The target is an ester cyclase from Amycolatopsis.

Target sequence: MVCKSRATARMCQVNGDPASWSRRTARGTLGRMTPDEIRVRARRITEEVLNQGDLAALGELVEHGADELAGFVTTLRRAFPDLRAHTEQQIVEGDTLVQRLTVTGTHDGAPFAGLPANGATLRVDLIACYRVGASGRFTSRWTLWDEHAVRTQLRAGPRGSRTSARLRPDSRPRGTPTP

Starting minibinder: MSDLDEEIASFDVLLFMQSDPNSEPAKRIREFLDSIARGEERDGKALREELARLGYLRHAALLSDFLEFYERVKQ

This is the structural model for those sequences.
Amino acid sequence: MVCKSRATARMCQVNGDPASWSRRTARGTLGRMTPDEIRVRARRITEEVLNQGDLAALGELVEHGADELAGFVTTLRRAFPDLRAHTEQQIVEGDTLVQRLTVTGTHDGAPFAGLPANGATLRVDLIACYRVGASGRFTSRWTLWDEHAVRTQLRAGPRGSRTSARLRPDSRPRGTPTP
Amino acid sequence: MSDLDEEIASFDVLLFMQSDPNSEPAKRIREFLDSIARGEERDGKALREELARLGYLRHAALLSDFLEFYERVKQ
Repeated sequence: MVCKSRATARMCQVNGDPASWSRRTARGTLGRMTPDEIRVRARRITEEVLNQGDLAALGELVEHGADELAGFVTTLRRAFPDLRAHTEQQIVEGDTLVQRLTVTGTHDGAPFAGLPANGATLRVDLIACYRVGASGRFTSRWTLWDEHAVRTQLRAGPRGSRTSARLRPDSRPRGTPTP
Repeated sequence: MSDLDEEIASFDVLLFMQSDPNSEPAKRIREFLDSIARGEERDGKALREELARLGYLRHAALLSDFLEFYERVKQ
């Protein structure tokens, strides 16, 4: 019965009136975006918001938590004025996007994580997972970055924290005549 | 923004990037940071020890870094 004929598929009209579907776009009635459209919107967050600091774009892209994300981006860009994220991979299934990014920057701006700006170089992997809602905007976000790498890189930045005379941690002679 | 408020914001970024920002350990650290920003006294060391005991080692490490910073600026 399933393969009885393709002519009966038209008779069933399960997909609805062709004119009706045409007017509402492929995703209109169900609010679903195509995988490529989802990828494009995620790249807008990366390029416009993270890489360019265009926080106004968040209102078009994010349904919930836009102000919180704007605050995080502002904080990051204050600490790392040359912050840059590069999209390495994007995987879409249904209305879920998972992407892998590489994030770079130089700690030349505001203090961050209890450390003063001292020129430390940041290069870290980040995975972000987004859900897309009926509006075509992202409704939730889950992220993970290599936090150990971040902390290690930022702490290593204060090179030469000792005087210019000594750069090694413990190179002072122990045999001084007096204590 | 004060130096403390700026640093709390930076630690919020780190916390946000630790997998699930809505997890129990992340929520507890955020509540703690919020209380510090309001000027309240809270036992951060006890929270850190509890998180470590429950196996949330990365959260405990993040909180340790904040407490180390906070001790420096409380003067």

All structures here are predictions, and every verdict on binding was computed from them rather than measured.

## Trial 1: F11V, D12E and R58G

Together, F11V, D12E and R58G were predicted to be deleterious. F11, in the binder's first helix, had packed against the target's loop residues A113 and G114, which the smaller valine no longer reliably reached. Position 12 still only grazed target F72, while glycine in the fourth helix gave up R58's faint contact with target L144 and E147. Lost loop packing is a plausible cause, though no mutation was isolated.

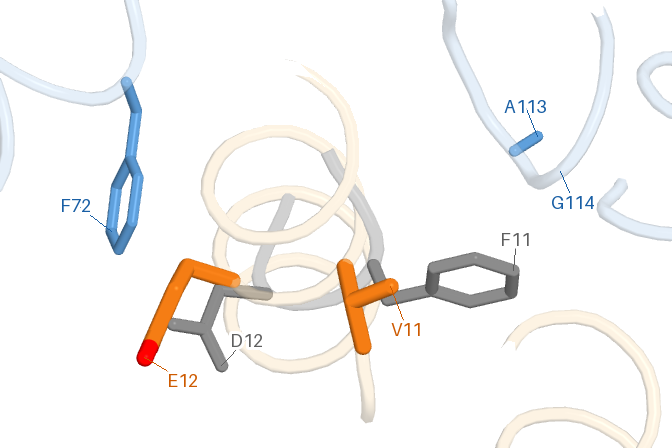
F11V and D12E near target F72, A113 and G114, with old side chains in gray, new ones in orange and target residues in blue. These views use one predicted model apiece and draw its polar contacts as dashes; a bond that most other predictions lack is treated as absent in the text.

## Trial 2: F16S

F16S was predicted to be neutral and was not kept. The phenylalanine, at the end of the first helix, had rested on target F72 and R141, whereas serine just brushed F72 and T143. The binder's M17 picked up contact with F72, which may have made up for the missing ring.

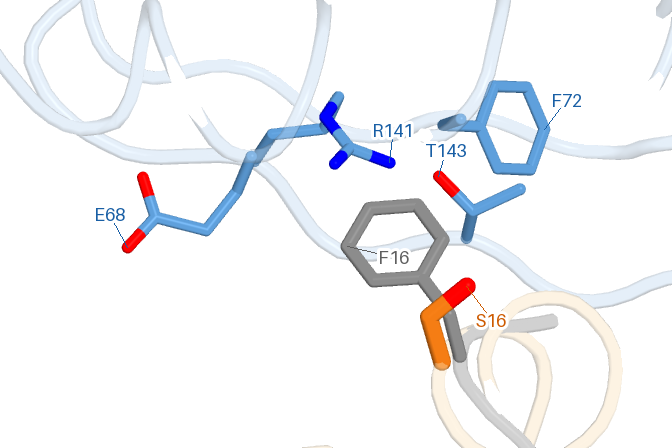
F16S beside target F72, R141 and T143.

## Trial 3: F11N and F16D

With F11N and F16D, predicted affinity fell sharply. No reliable bound structure emerged, so the new contacts are unknown. Both rings had packed on the target, and since serine was tolerated at 16, the likelier problems were aspartate's charge there or the small polar residue at 11.

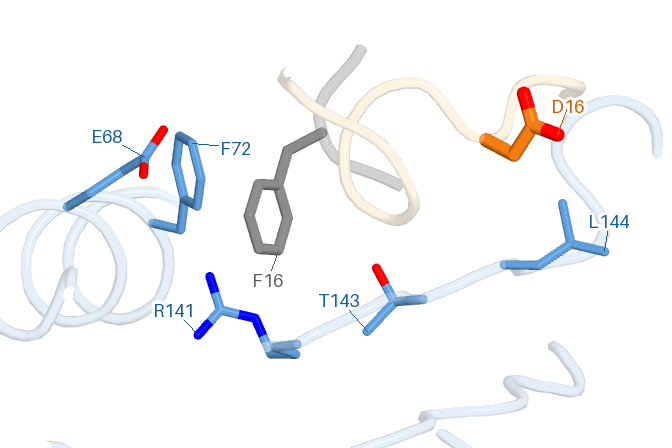
F16D laid onto the earlier design's pose, near target E68, F72 and R141.

## Trial 4: S10A and M17F

Pairing S10A with M17F gave a much poorer predicted binder, whose position on the target was uncertain. S10 had packed on target F112 and hydrogen-bonded to the A113 backbone. M17, in the loop after the first helix, had nestled against target L126, T143 and W145. Alanine lacks a hydroxyl and phenylalanine is less pliable than methionine, so either could have spoiled the fit.

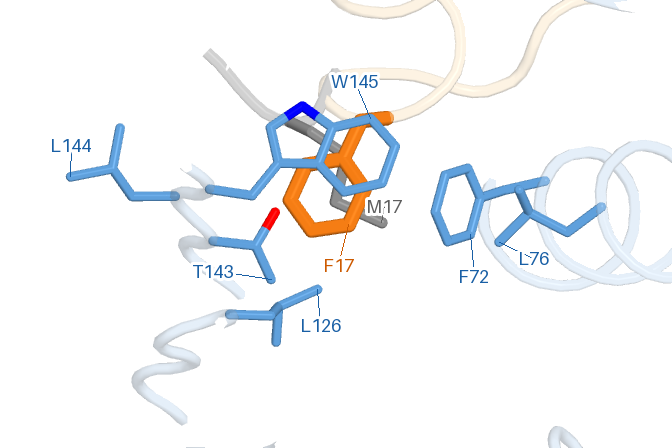
M17F among target F72, L126, T143 and W145.

## Trial 5: E6R and F16M

The combination of E6R and F16M was predicted to be strongly deleterious, and the complex could not be modelled with confidence. E6, in the first helix, had only skimmed target P111, and F16 had already proved replaceable. The charge reversal is a suspect, but the old contacts do not explain so large a drop.

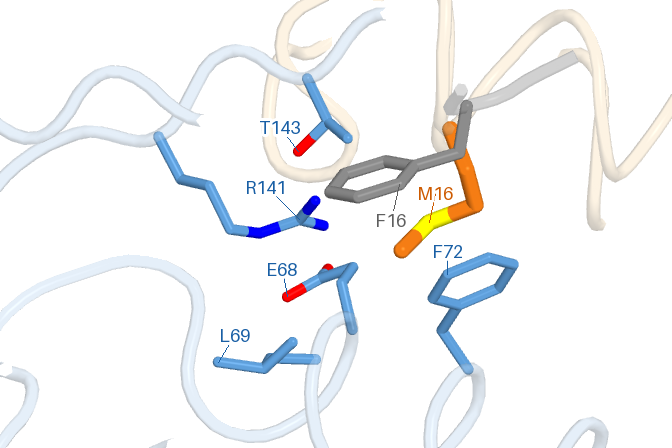
F16M near target F72, R141 and T143.

## Trial 6: V13I

Predicted affinity fell with V13I alone. Like valine, isoleucine packed from the first helix against target F72, T75, L76 and F112. The unchanged partners offer no direct explanation, though this largely hydrophobic patch may have little room for an extra carbon.

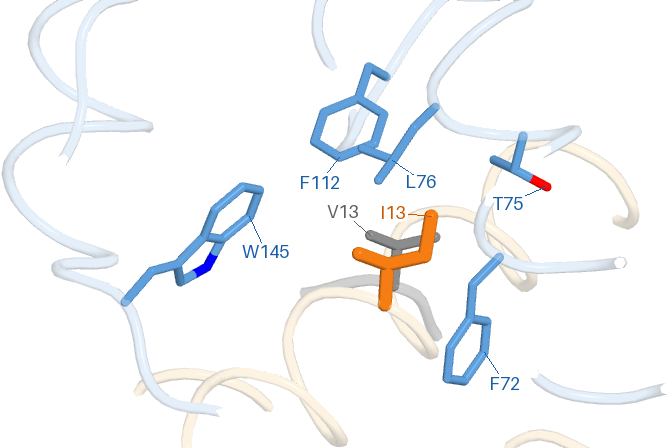
V13I against target F72, T75, L76 and F112.

## Trial 7: S10F and R30K

S10F with R30K made a far poorer predicted binder, without a dependable placement on the target. R30, in the second helix, had no lasting target contact, and lysine preserved its charge. Suspicion therefore falls on position 10, where a bulky ring replaced a small residue hydrogen-bonded to the target's A113 backbone.

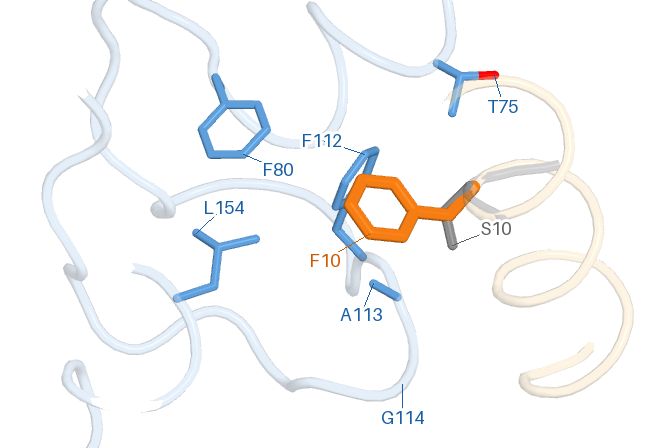
S10F laid onto the earlier design's pose, near target F112, A113 and G114.

## Trial 8: E7Y and V13I

E7Y, combined with V13I, was predicted to be deleterious. In the first helix, E7 had packed on target P111 and hydrogen-bonded to the backbone of A113 and G114. Tyrosine packed on those last two but kept only the bond to A113, and binder F11 lost its hold on both. I13 no longer reached target L76. Because V13I lowered predicted affinity alone, the tyrosine's effect is unclear.

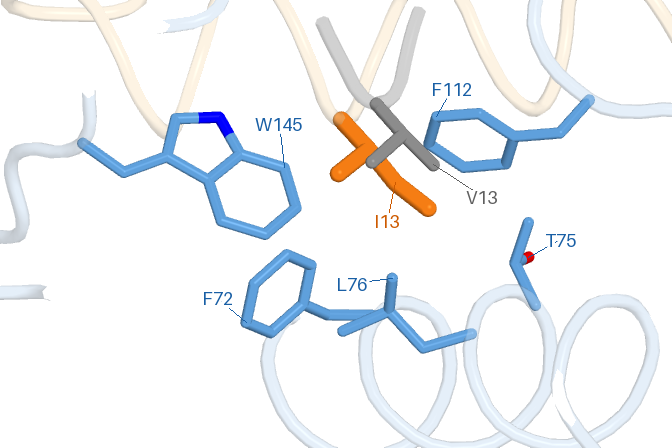
V13I near target F72, T75, L76 and F112, with the old binder laid onto the new pose.

## Trial 9: F11Y

F11Y was predicted to be beneficial, and this variant replaced the starting design as the best design so far. Tyrosine still packed on target A113, though no longer on G114, and the binder's A9 gained contact with target T75. The contacts do not fully explain the gain, but a ring with a polar tip may suit this loop's exposed backbone.

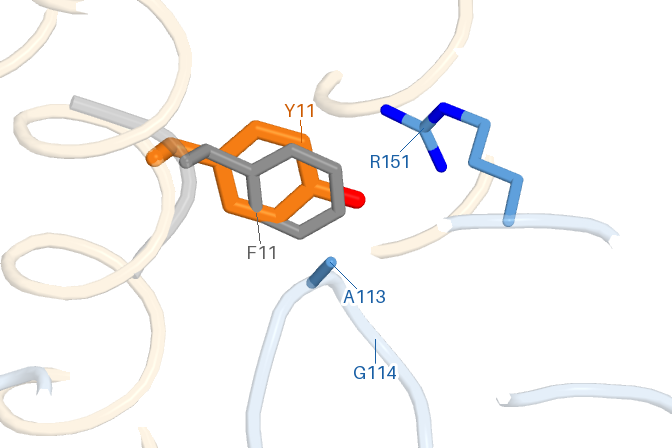
F11Y near target A113, G114 and R151.

## Trial 10: F32Y

Adding F32Y left predicted affinity essentially unchanged, and the mutation was dropped. Neither ring made steady contact with the target from this position in the second helix, so the hydroxyl probably had little to contribute.

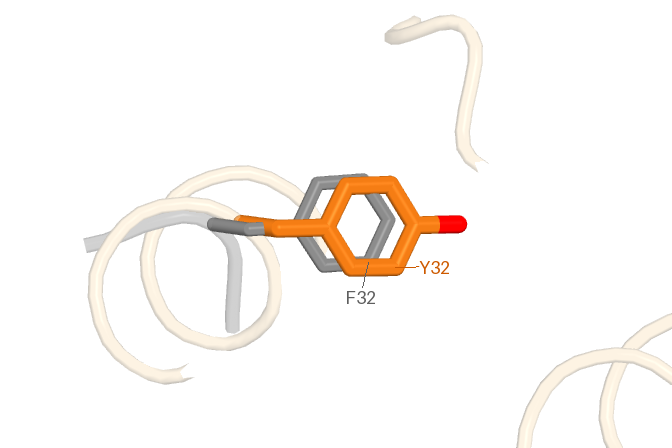
F32Y, with no target residue close enough to be drawn.

## Trial 11: A9I and Q18L

A9I and Q18L together were predicted to be highly deleterious. In the first helix, isoleucine packed on target T75 as alanine had. In the following loop, leucine touched target E147 but could not supply glutamine's hydrogen bond to it. Binder M17 also lost target L126 and T143, and binder S19 lost a backbone hydrogen bond with T143. The loop seems to have loosened from the target's strands, though either mutation could be responsible.

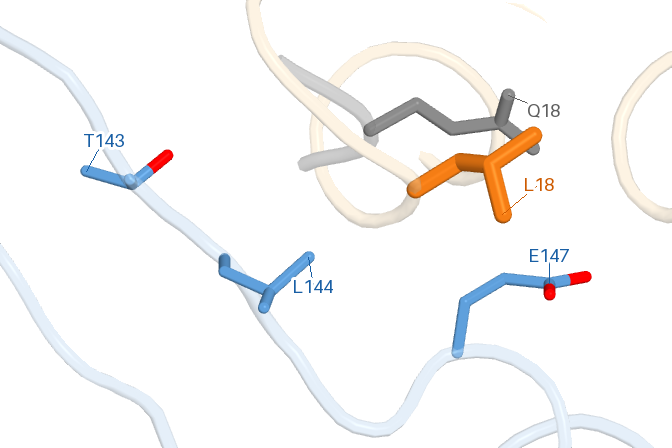
Q18L beside target T143, L144 and E147.

## Trial 12: E7N, F16S and V73Y

Predicted affinity rose with E7N, F16S and V73Y, and all three joined F11Y in the best design so far. The shorter asparagine kept only E7's hydrogen bond to the target's G114 backbone, while binder E6 gained packing on P111. Serine at 16 retained target F72 but let go of R141 and T143. Position 73, in the fourth helix, made no steady contact before or after. F16S had been predicted to be neutral earlier, and these contacts do not reveal which mutation helped.

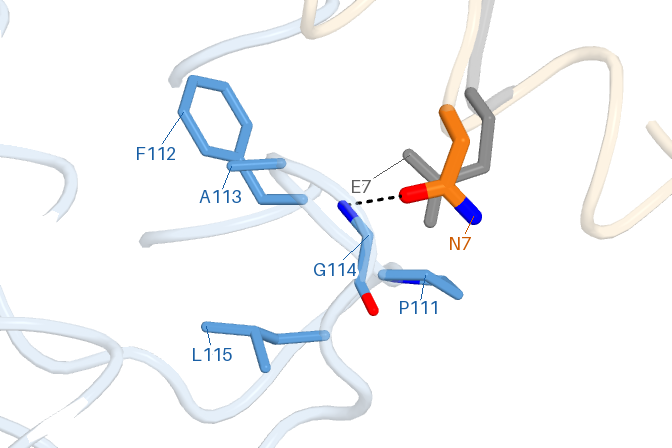
E7N along the target loop from P111 to L115.

## Trial 13: E6I and L62F

The variant carrying E6I and L62F was a much poorer predicted binder, with no trustworthy bound structure. By now, E6 formed a salt bridge with target R78 and packed on A110 and P111, while L62, in the fourth helix, only grazed target E147 and R151. Isoleucine cannot form that salt bridge, a likely cost, though the larger ring at 62 may also have interfered.

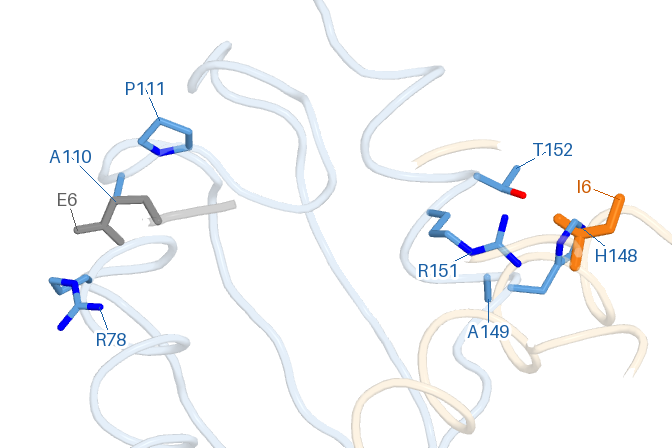
E6I laid onto the earlier design's pose, near target R78, A110 and P111.

## Trial 14: N7Q and F69L

N7Q plus F69L was predicted to be neutral, so neither was kept. The longer glutamine added packing on target P111, F112 and G114 and a hydrogen bond to the A113 backbone. Leucine, in the fourth helix, rested on G114 as phenylalanine had. However, binder Y11 lost a hydrogen bond to the A113 backbone, and binder D65 lost its salt bridge with target R155. Gains and losses may have cancelled.

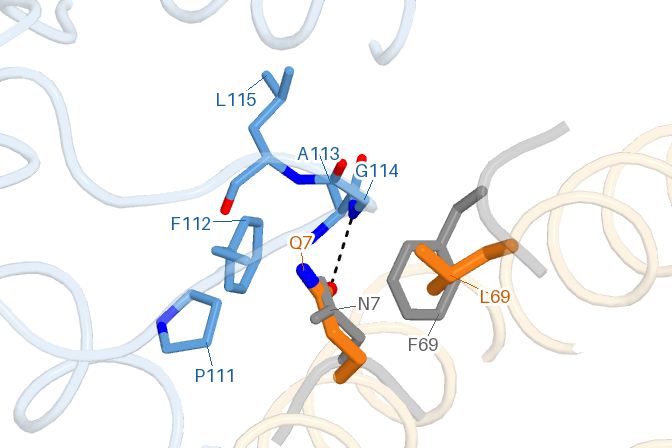
N7Q and F69L around the target loop from P111 to L115.

## Trial 15: S19P

S19P made little difference to predicted affinity and was set aside. In the binder's loop, serine had no steady target contact at this stage, whereas proline packed on target W142 and L144. The extra packing apparently added little, or was offset by proline's restricted backbone.

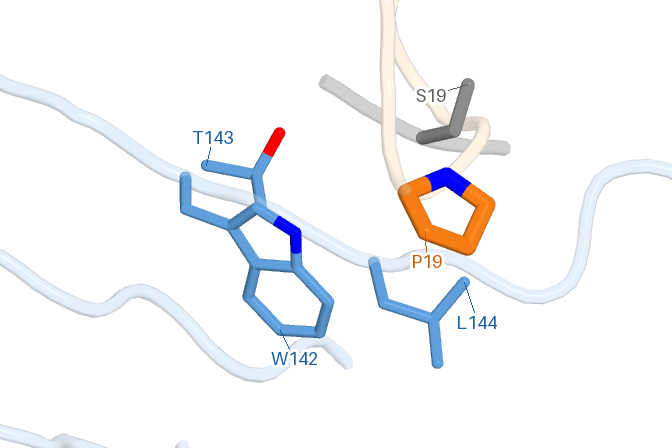
S19P beside target W142, T143 and L144.

## Trial 16: D12M and Q18G

D12M with Q18G gave a better predicted binder, which became the best design so far. Aspartate at 12 had brushed target F72, and methionine made no steady contact. Glycine gave up Q18's hydrogen bond and packing with target E147 but formed a backbone-to-backbone hydrogen bond with T143. Binder M17 gained target F72 and L144, and binder N7 gained P111.

Both leucine and glycine at 18 forfeited the bond to E147, so that loss alone cannot account for their different outcomes. Glycine's flexibility may have let the loop settle against the target's strand, although D12M's share is unknown.

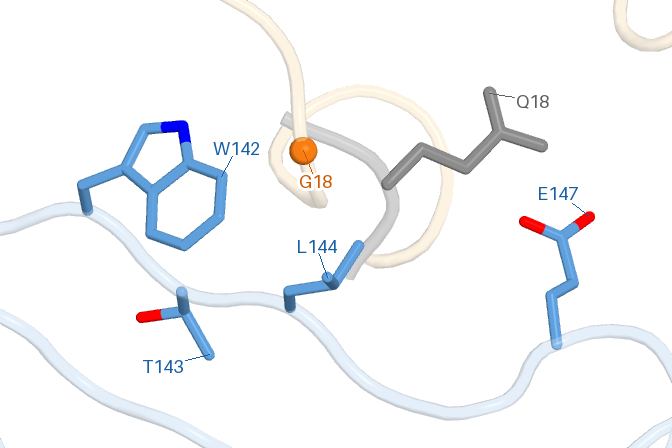
Q18G beside target W142, T143, L144 and E147.

## Trial 17: N7Y and D65N

Predicted affinity dropped when N7Y and D65N were introduced. Tyrosine packed on target P111, G114 and L115 but lost asparagine's hydrogen bond to the G114 backbone. In the fourth helix, D65's salt bridges with target R151 and R155 gave way to an uncharged hydrogen bond with R151. The binder's Y11 and R72 also lost their bonds to the target loop, and its R58 lost a salt bridge with target E147. Added packing seems not to have repaid these polar losses.

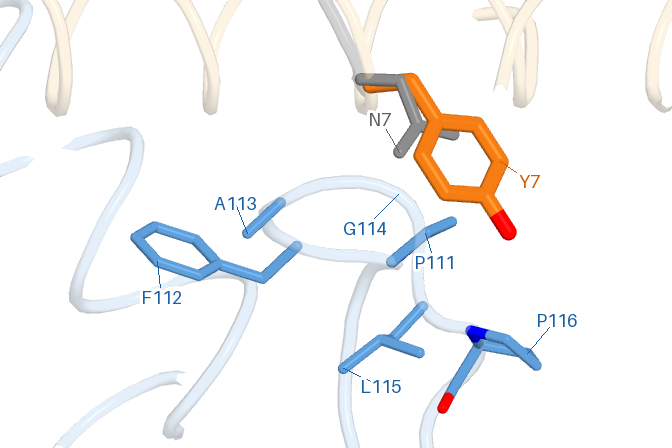
N7Y near target P111, G114 and L115.

## Trial 18: E6Y and R72G

E6Y and R72G were predicted to be severely deleterious as a pair, leaving the binding arrangement unresolved. Tyrosine removed the charge that had paired E6 with target R78. Glycine removed the arginine that had hydrogen-bonded to the target's G114 backbone, and may also have destabilized the fourth helix. Either loss could have mattered.

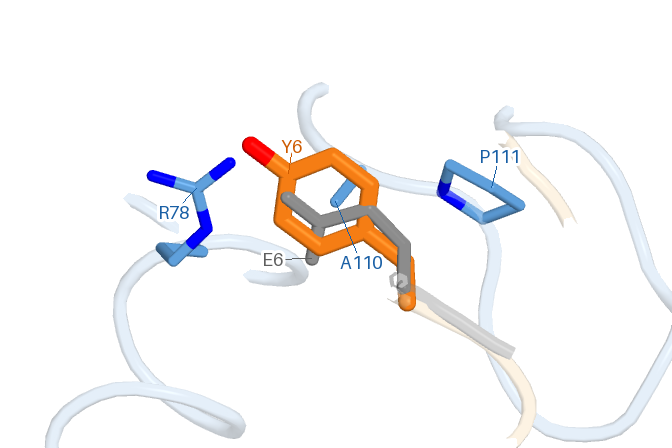
E6Y laid onto the earlier design's pose, near target R78, A110 and P111.

## What the target wants from a binder

The best design overall came from trial 16 and carried E7N, F11Y, D12M, F16S, Q18G and V73Y. It was a far better predicted binder than the start, with a confidently modelled interface.

Final sequence: MSDLDENIASYMVLLSMGSDPNSEPAKRIREFLDSIARGEERDGKALREELARLGYLRHAALLSDFLEFYERYKQ

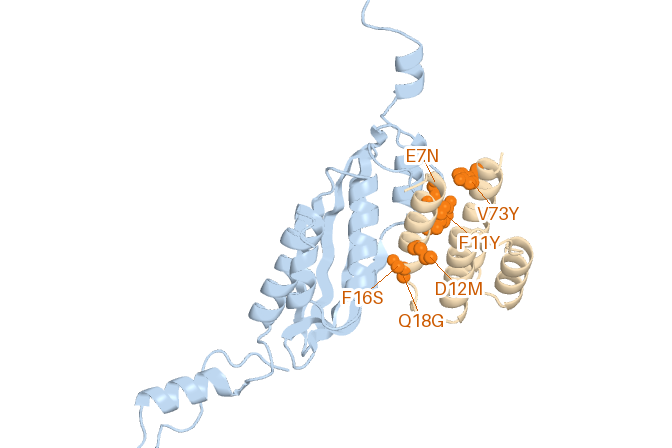
The final complex, with the target in pale blue, the binder in pale orange and side chains that differ from the start as orange spheres.

The predictions favor hydrogen-bonding partners for the backbone of the target's A113 and G114, supplied here by the binder's N7, S10, Y11 and R72. Tyrosine at 11 was the only mutation predicted to be beneficial on its own. Position 10 appears to need a small polar residue, and at 7 an amide fared well.

They also favor modest hydrophobic side chains on the binder: valine at 13 against target F72 and T75, leucine at 14 against F112 and W145, and flexible methionine at 17 against F72 and T143 to W145. Glycine at 18 seems to help the binder's backbone meet target T143, while position 16 needs no ring.

Around this core, the models favor complementary charges, with binder E6 facing target R78, binder D65 facing R151 and R155, and binder R58 facing E147. Every variant that replaced one of these was a poorer predicted binder, although each carried another mutation too.

The predictions argue against removing those charges, shrinking position 11, or adding bulk at 13 and probably at 10 and 17. Extra packing alone was no guarantee of higher predicted affinity, especially when polar bonds were lost along the way.